Designing a minibinder against ribosomal RNA large subunit methyltransferase H

The target is ribosomal RNA large subunit methyltransferase H from Deferribacter.

Target sequence: MRIKIIIGAKITDRNLIELLKKYFKRLEVYHDIELIDFKSSGVESKDINKYKQFSRDCYLVGLDVEGKTMDSVTFAKKYLDNTFKDIAFLIGGADGLPNDLKKECNELFSLSKLTFCHEHALLVLAEQIYRGVMINKGHPYHK

Starting minibinder: PLSREERARLRAEFDAGVRAAYRRAARGEDAEAVDREIDRLFDELWRAENGGRPYSEEDLSNFRYRR

Folding the sequences together gives this model.
């Protein structure tokens, strides 16, 4: 399956980049995975068009604090067990996902009731995808 | 480049190694040492499949080049 993570902010933190490299290197062994970052234009319609361009023909999962929560086993089974040919996880920038884009998502997903900054949400999502792949492979990474 | 058979053997050995390492952590062995072993296994596989070179920021940033 192909997995896209699309975030409406440019990633510049070197410590974050090193941590992301760890997870993406691991994930590329198992899946075709892409990280797509772009700088918000400040115009919602242009930003929505960028998200949609990068996520063409994908099942769309928007990350939003009011989205559905689930445990790691449920996440792995629902999104990472070859249910979808192509899936895209959408992360907003500083102002979150545009509301009109959320309406076009197939689902809204929440990492937790706590609020994360977009860079930390990206890191947590990457780790949860790795955990989900390990769950589906039967590796005892998940306790 | 690796043959199909060599790649399959390499990946089978790699998968067994990752599973064994995580079993050691599940049995209560030093989690930091196990995580370093996991990183080493992934690095070795990457290098073997990519001409000996390490994984780089350029590989992470494939999204910028859309390769």
């Amino acid at each position: 399956m192909r997995i896209k993570i699309i975030i409406g902010a440019k990633i510049t933190d070197r410590n974050l980049i090193e941590l992301l490299k760890k997870y993406f290197k691991r994930l590329e062994v198992y899946h075709d995975i892409e990280l797509i970052d772009f700088k918000s234009s400040g115009v919602e319609s242009k930003d929505i068009n960028k998200y949609k361009q990068f996520s063409r023909d994908c099942y769309l999962v928007g990350l939003d604090v009011e989205g559905k929560t689930m445990d790691s086993v449920t996440f792995a089974k629902k999104y990472l067990d070859n249910t979808f040919k192509d899936i895209a996880f959408l992360i907003g920038g500083a102002d979150g996902l545009p509301n009109d884009l959320k309406k076009e998502c197939n689902e809204l997903f929440s990492l937790s009731k706590l609020t994360f900054c977009h860079e930390h949400a990206l890191l947590v999502l990457a780790e949860q995808i790795y955990r989900g792949v390990m769950i589906n492979k039967g590796h005892p990474y998940h306790k | 480049p690796l043959s199909r058979e060599e790649r399959a053997r390499l990946r089978a050995e790699f998968d067994a190694g990752v599973r064994a390492a995580y079993r050691r952590a599940a049995r209560g062995e030093d989690a930091e040492a196990v995580d370093r072993e996991i990183d080493r296994l992934f690095d070795e596989l990457w290098r073997a499949e990519n001409g000996g070179r390490p994984y780089s920021e350029e590989d992470l940033s494939n999204f910028r080049y859309r390769r």

Every structure and every effect on binding described here comes from calculation rather than experiment.

1. Y22A makes a far poorer predicted binder than the starting design, our first reference. Tyr22, on the binder's first helix, hydrogen bonds to target Tyr130 and rests against target Pro140 and Tyr141. The mutant cannot be placed reliably on the target, presumably because alanine gives up both the ring and the hydroxyl that seat this part of the helix.

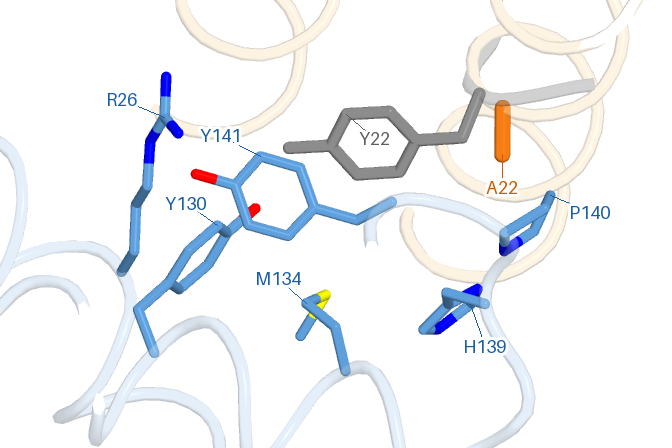
Y22A laid onto the reference pose, with the old side chain in gray, the new one in orange and target residues, including Tyr130, Pro140 and Tyr141, in blue. The close-ups each come from a single predicted structure, whose polar contacts are dashed; the discussion ignores those that don't recur across predictions.

2. With R19Y and L60K together, computed binding goes down sharply. In the reference, binder Arg19 on the first helix hydrogen bonds to the backbone of target Lys137 and Gly138, while Leu60, in the binder's C-terminal loop, lies against target Phe24 and Leu35. A lysine may be unwelcome on that hydrophobic patch, but the mutant has no dependable pose and the two effects cannot be separated.

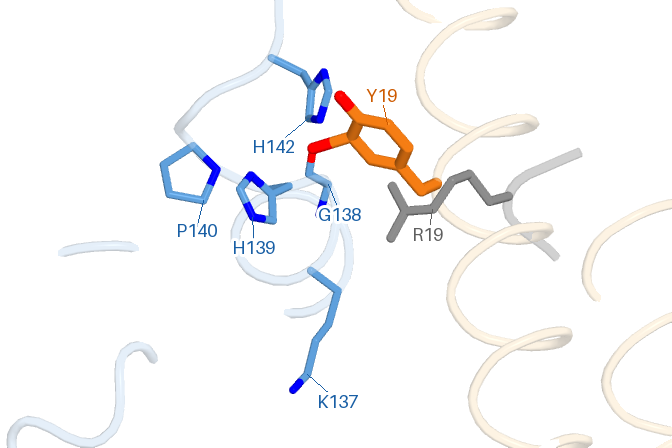
R19Y beside target Lys137, Gly138, His139, Pro140 and His142.

3. The D43P mutant underperforms badly in silico. Asp43, on the binder's second helix, forms a salt bridge with target Lys25. Proline removes the charge and also lacks the backbone NH that a helix needs, so the failure to find a credible pose could reflect a distorted helix as much as a lost ion pair.

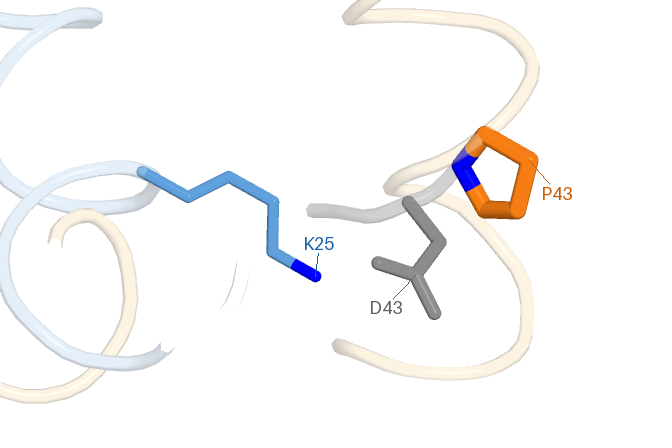
D43P superimposed on the reference pose, next to target Lys25.

4. D35E outperforms the reference in silico. This residue on the binder's second helix keeps its salt bridges with target Lys22 and Arg26 and adds a backbone hydrogen bond with the arginine. Binder Tyr22 also settles against target Tyr130. The extra methylene probably lets the acid meet its basic partners more comfortably, and this mutant becomes the reference.

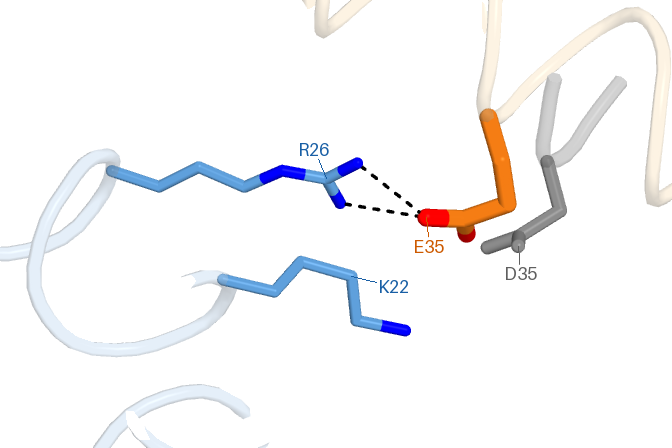
D35E with target Lys22 and Arg26.

5. Computed binding goes down with D15Q. Asp15, on the binder's first helix, hydrogen bonds to target Tyr30 and His139 and lies against the tyrosine, whereas glutamine only grazes the two. The site seems to prefer a charged carboxylate to a neutral amide as its hydrogen bond acceptor.

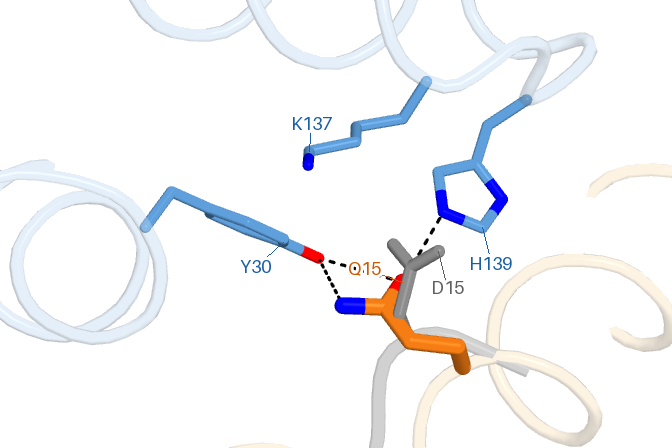
D15Q among target Tyr30, Lys137 and His139.

6. L60T gives a poorer predicted binder. In the current reference, binder Leu60 leans on target Lys21; threonine loses that contact and just brushes target Glu28. Binder Asp15 picks up some packing with target His139, but this apparently does not make up for a shorter, more polar side chain in the loop.

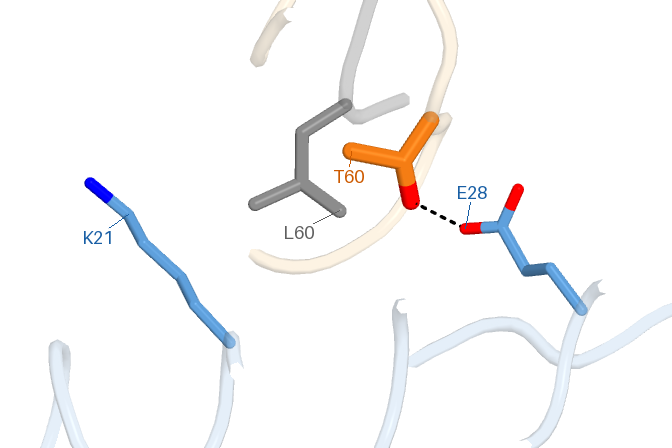
L60T near target Lys21 and Glu28.

7. Combining D15E and R19E yields a better predicted binder. Binder Glu15 keeps the hydrogen bonds to target Tyr30 and His139, which suggests that glutamine lacked the charge rather than being too long. Binder Glu19 gives up the arginine's bonds to the target backbone and only skims target His139 and Pro140, while binder Phe63 gains contact with target Glu34. These contacts do not readily explain the gain, and neither mutation can take sole credit. Both are carried forward.

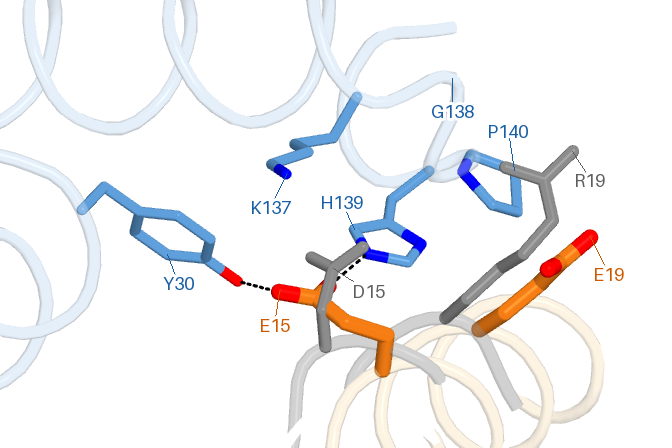
D15E and R19E with target Tyr30 and the stretch from Lys137 to Pro140.

8. L60V underperforms the new reference in silico. Here binder Leu60 reaches target Leu20, Lys21, Phe24 and Leu35, and valine retains only the lysine. Nearby, binder Glu57 and Phe63 let go of target Ile17 and Glu34, respectively. Since valine is also hydrophobic, it is probably leucine's reach and shape that count.

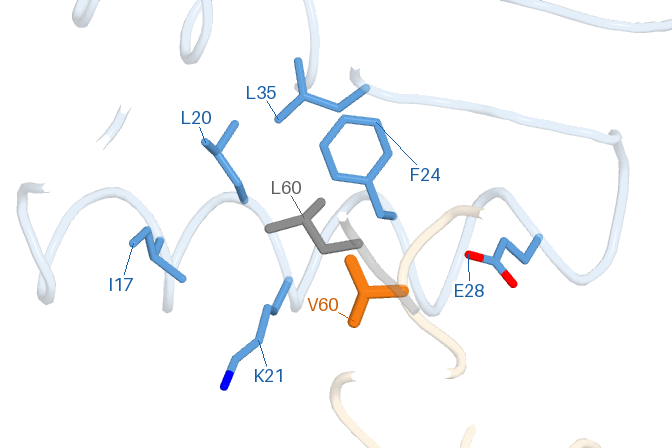
L60V with target residues including Leu20, Lys21, Phe24 and Leu35.

9. Y22F sends computed binding steeply down. The binder's ring still sits against target Pro140 and Tyr141 and even adds target Met134 and His139, but the hydrogen bond to target Tyr130 is gone, as is the contact of binder Phe63 with target Glu34. The only chemical difference is the hydroxyl, so its bond appears to be worth more than the extra packing.

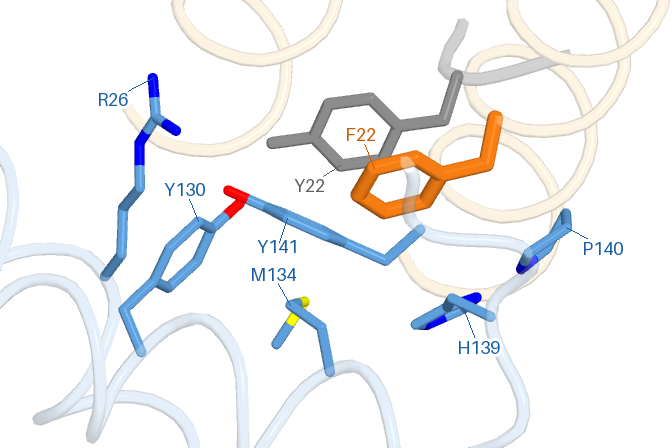
Y22F amid target Tyr130, Met134, His139, Pro140 and Tyr141.

10. The mutant carrying V18Q and Y55H is a much poorer predicted binder. On the binder's first helix, Gln18 stays against target His139 and adds a hydrogen bond to target Tyr30. In the loop, binder His55 holds on to target Lys25 and Glu28 but loses the tyrosine's contacts with target Lys21 and Phe24, and other loop contacts rearrange. Either the smaller ring or the cost of burying a polar glutamine could be responsible.

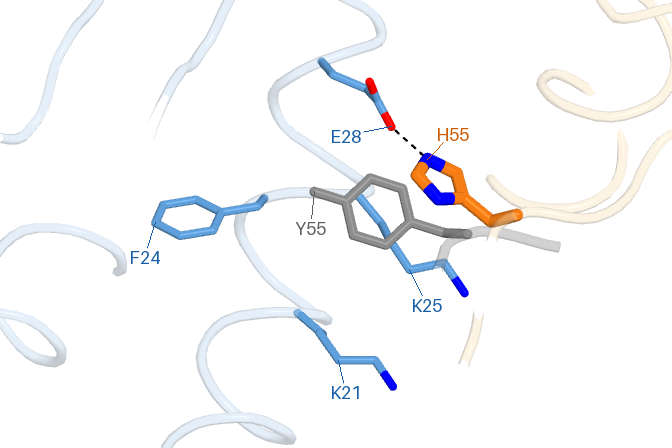
Y55H facing target Lys21, Phe24, Lys25 and Glu28.

11. Y22A paired with F63M underperforms by a wide margin in silico. Binder Ala22 touches only target Pro140, having lost target Tyr130 and Tyr141. In the loop, binder Met63 keeps target Glu34 and spreads onto target Phe24, Glu28 and Ile33. Given how Y22A fares alone, the missing tyrosine is the likely cause, and the broader loop contact does not rescue it.

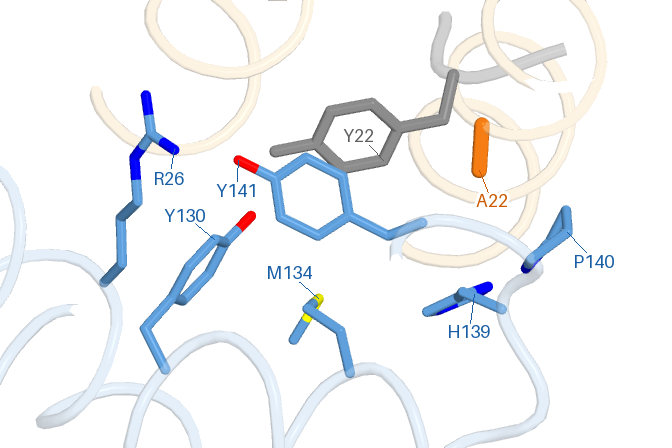
Y22A with target residues including Tyr130, Pro140 and Tyr141.

12. Computed binding falls a long way with I38M and F42W, both on the binder's second helix. Position 38 stays at the fringe of the interface. Binder Phe42 nestles among target Arg26, Val29, Tyr30 and Tyr130, whereas tryptophan leaves both tyrosines, contacts target Lys25 and hydrogen bonds to the backbone of target Arg26. Binder Tyr55 also loses target Lys21 and Glu28. The indole may be too large for this site, although the pair does not isolate it.

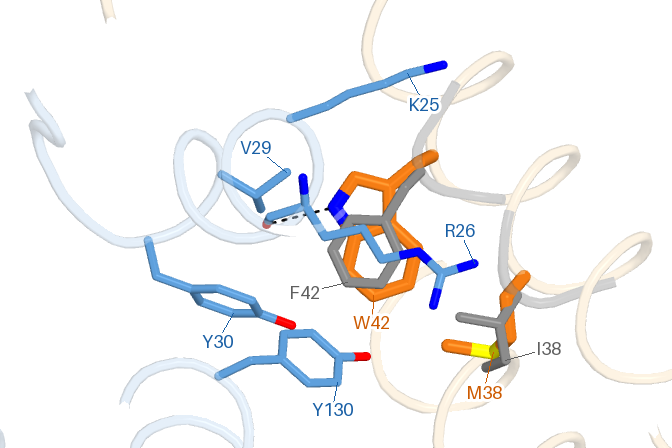
F42W and I38M with target Lys25, Arg26, Val29, Tyr30 and Tyr130.

13. F14W with D39E produces a far poorer predicted binder. Locally, both add contacts: binder Trp14, on the first helix, extends from target Val29 to Tyr30, and binder Glu39, on the second, pairs with target Lys25 as well as Arg26. However, binder Glu15 loses its hydrogen bond and packing with target Tyr30. One plausible reading is that the tryptophan displaces a more valuable interaction, though a cost from D39E cannot be excluded.

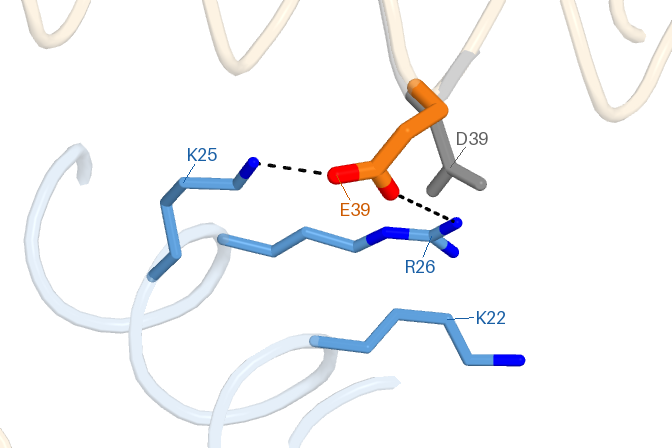
D39E alongside target Lys22, Lys25 and Arg26.

14. The Y22W mutant greatly underperforms in silico. Binder Trp22 covers target His139, Pro140 and Tyr141 but makes no hydrogen bond to target Tyr130, and binder Phe42 loses that tyrosine too. New contacts from binder Tyr65 to target Ile36 and Phe54 do not compensate. As with phenylalanine, an aromatic ring alone seems insufficient here.

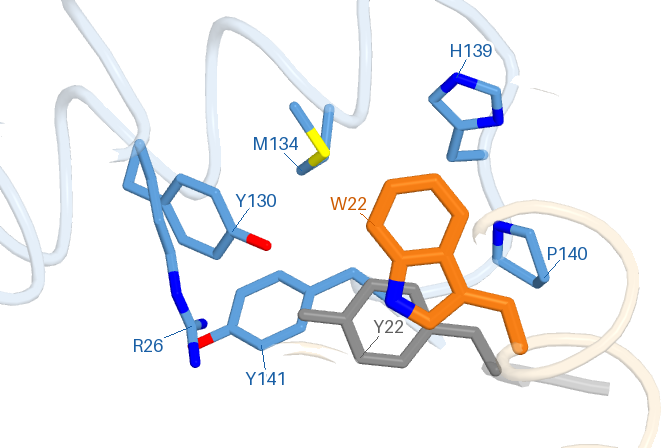
Y22W among target Tyr130, His139, Pro140 and Tyr141.

15. With S61W, computed binding goes up. Ser61 in the binder's loop hardly reaches target Leu35, while tryptophan lies across target Ile11, Leu35 and Asp37. Binder Phe63 loses target Glu34, but covering this largely unused surface probably more than repays it. The mutant becomes the reference.

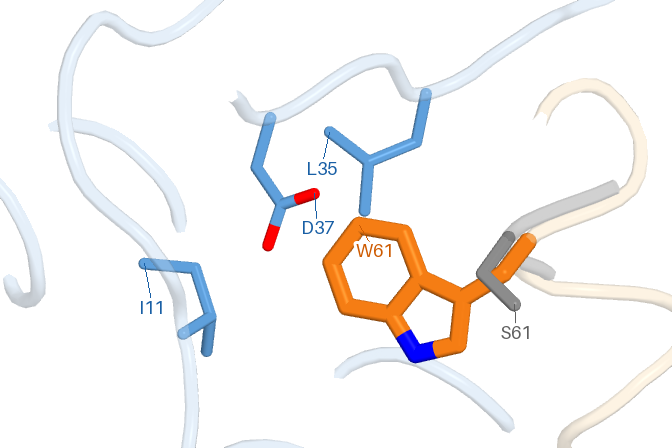
S61W with target Ile11, Leu35 and Asp37.

16. A25E and L60T together make a poorer predicted binder. Position 25, on the binder's first helix, has no consistent target contact before or after. Binder Thr60 leaves target Leu20 and Lys21, keeps target Phe24, meets target Ile33 and Glu34, and hydrogen bonds to target Glu28 and the Leu35 backbone. Meanwhile binder Tyr55 loses its hold on that same glutamate. The loop seems to shift to a less favorable arrangement despite its new bonds, in keeping with L60T alone.

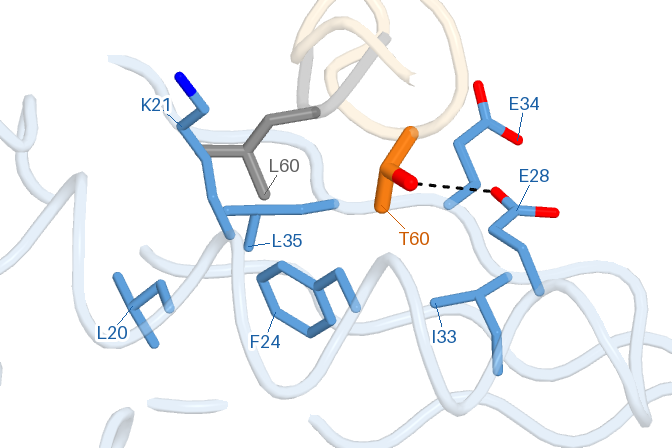
L60T with target Leu20, Lys21, Phe24, Glu28 and Ile33 to Leu35.

17. The mutant with I38V and N62G outperforms the reference in silico. Binder Val38, like the isoleucine, only brushes target Arg26 and Tyr130, and binder Gly62 drops the asparagine's faint contacts with target Ile33 and Glu34. The contacts therefore do not account for the result. Glycine might relax the loop next to binder Trp61, but that is conjecture, and neither mutation is tested alone. Both pass into the reference.

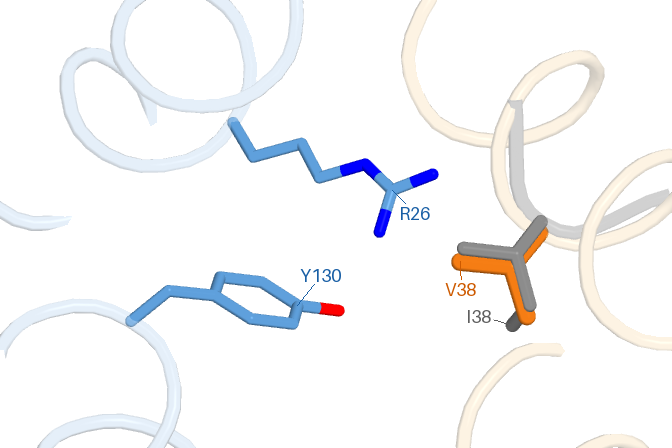
I38V near target Arg26 and Tyr130.

18. Y55F plus E57S, both in the binder's loop, brings computed binding down. Binder Phe55 preserves the packing against target Lys21, Phe24 and Lys25 but cannot hydrogen bond to target Glu28. Binder Ser57 loses the glutamate's salt bridge with target Arg14 and most of its contact with target Ile17. Each mutation removes a polar interaction, and either or both may matter.

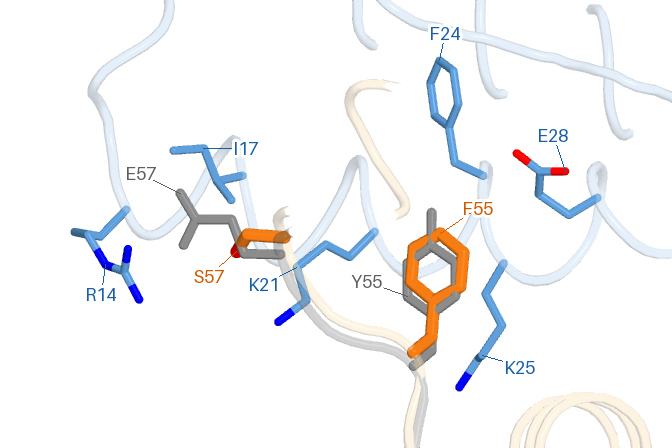
Y55F and E57S with target Arg14, Ile17, Lys21, Phe24, Lys25 and Glu28.

19. Y22N with G62A gives a much poorer predicted binder. Binder Asn22 still touches target Pro140 and Tyr141 but neither bonds to nor packs against target Tyr130. Binder Ala62 gains contact with target Glu34 and a backbone hydrogen bond with target Leu35. The other replacements at position 22 point to the lost tyrosine as the main cost.

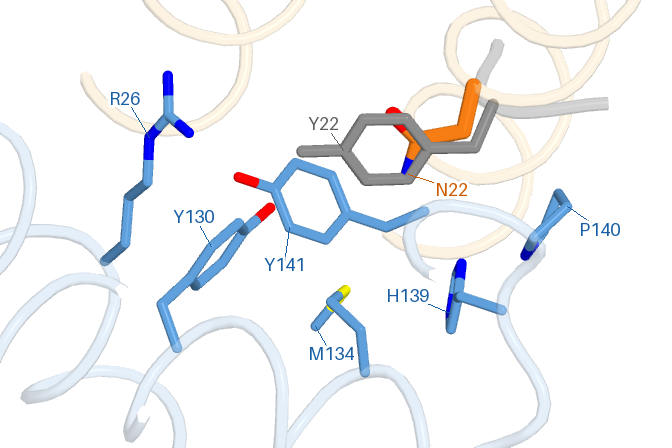
Y22N with target residues including Tyr130, Pro140 and Tyr141.

The best design is mutant 17, which carries D15E, R19E, D35E, I38V, S61W and N62G. It is a far better predicted binder than the starting design, and its interface is modelled with confidence.

Final sequence: PLSREERARLRAEFEAGVEAAYRRAARGEDAEAVEREVDRLFDELWRAENGGRPYSEEDLWGFRYRR

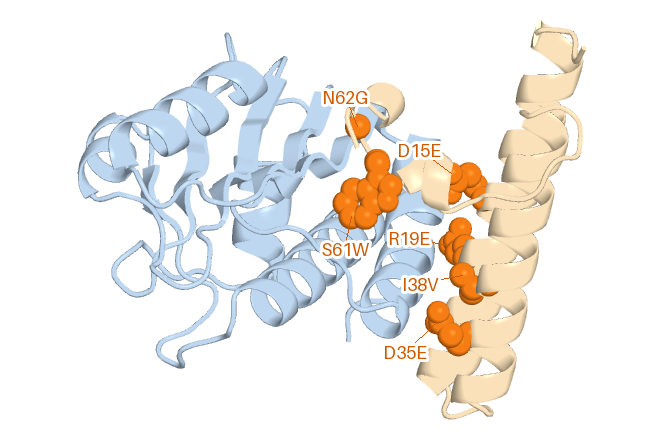
The final complex, with the target in pale blue, the binder in pale orange and the side chains that differ from the start as orange spheres.

Against this target, the predictions most clearly favor a tyrosine at binder position 22, with its ring on target Pro140 and Tyr141 and its hydroxyl bonded to target Tyr130. Binder Phe42 fills the neighboring site between target Arg26, Val29, Tyr30 and Tyr130, and binder Phe14 and Leu45 help cover the valine. Around this core the models favor acids: binder Glu15 for target Tyr30 and His139, and binder Glu35, Asp39 and Asp43 facing the basic patch at target Lys25 and Arg26.

In the binder's loop, the predictions favor leucine at 60 for the patch around target Leu20, Phe24 and Leu35, and tryptophan at 61 to extend the interface to target Ile11. Binder Tyr55 and Glu57 are best kept as a pair, supplying polar links to target Glu28 and Arg14. Binder Glu19, Val38 and Gly62 belong to the best design, but their individual contributions are unresolved.

The calculations argue against replacing binder Tyr22, neutralizing position 15, shortening Leu60 or putting a proline in the second helix. Tryptophan at binder position 14 or 42 also looks unfavorable, although each is seen only with a second mutation. Added bulk seems to help predicted binding where it covers unused target surface, and extra contacts seem to count for little when they displace established hydrogen bonds.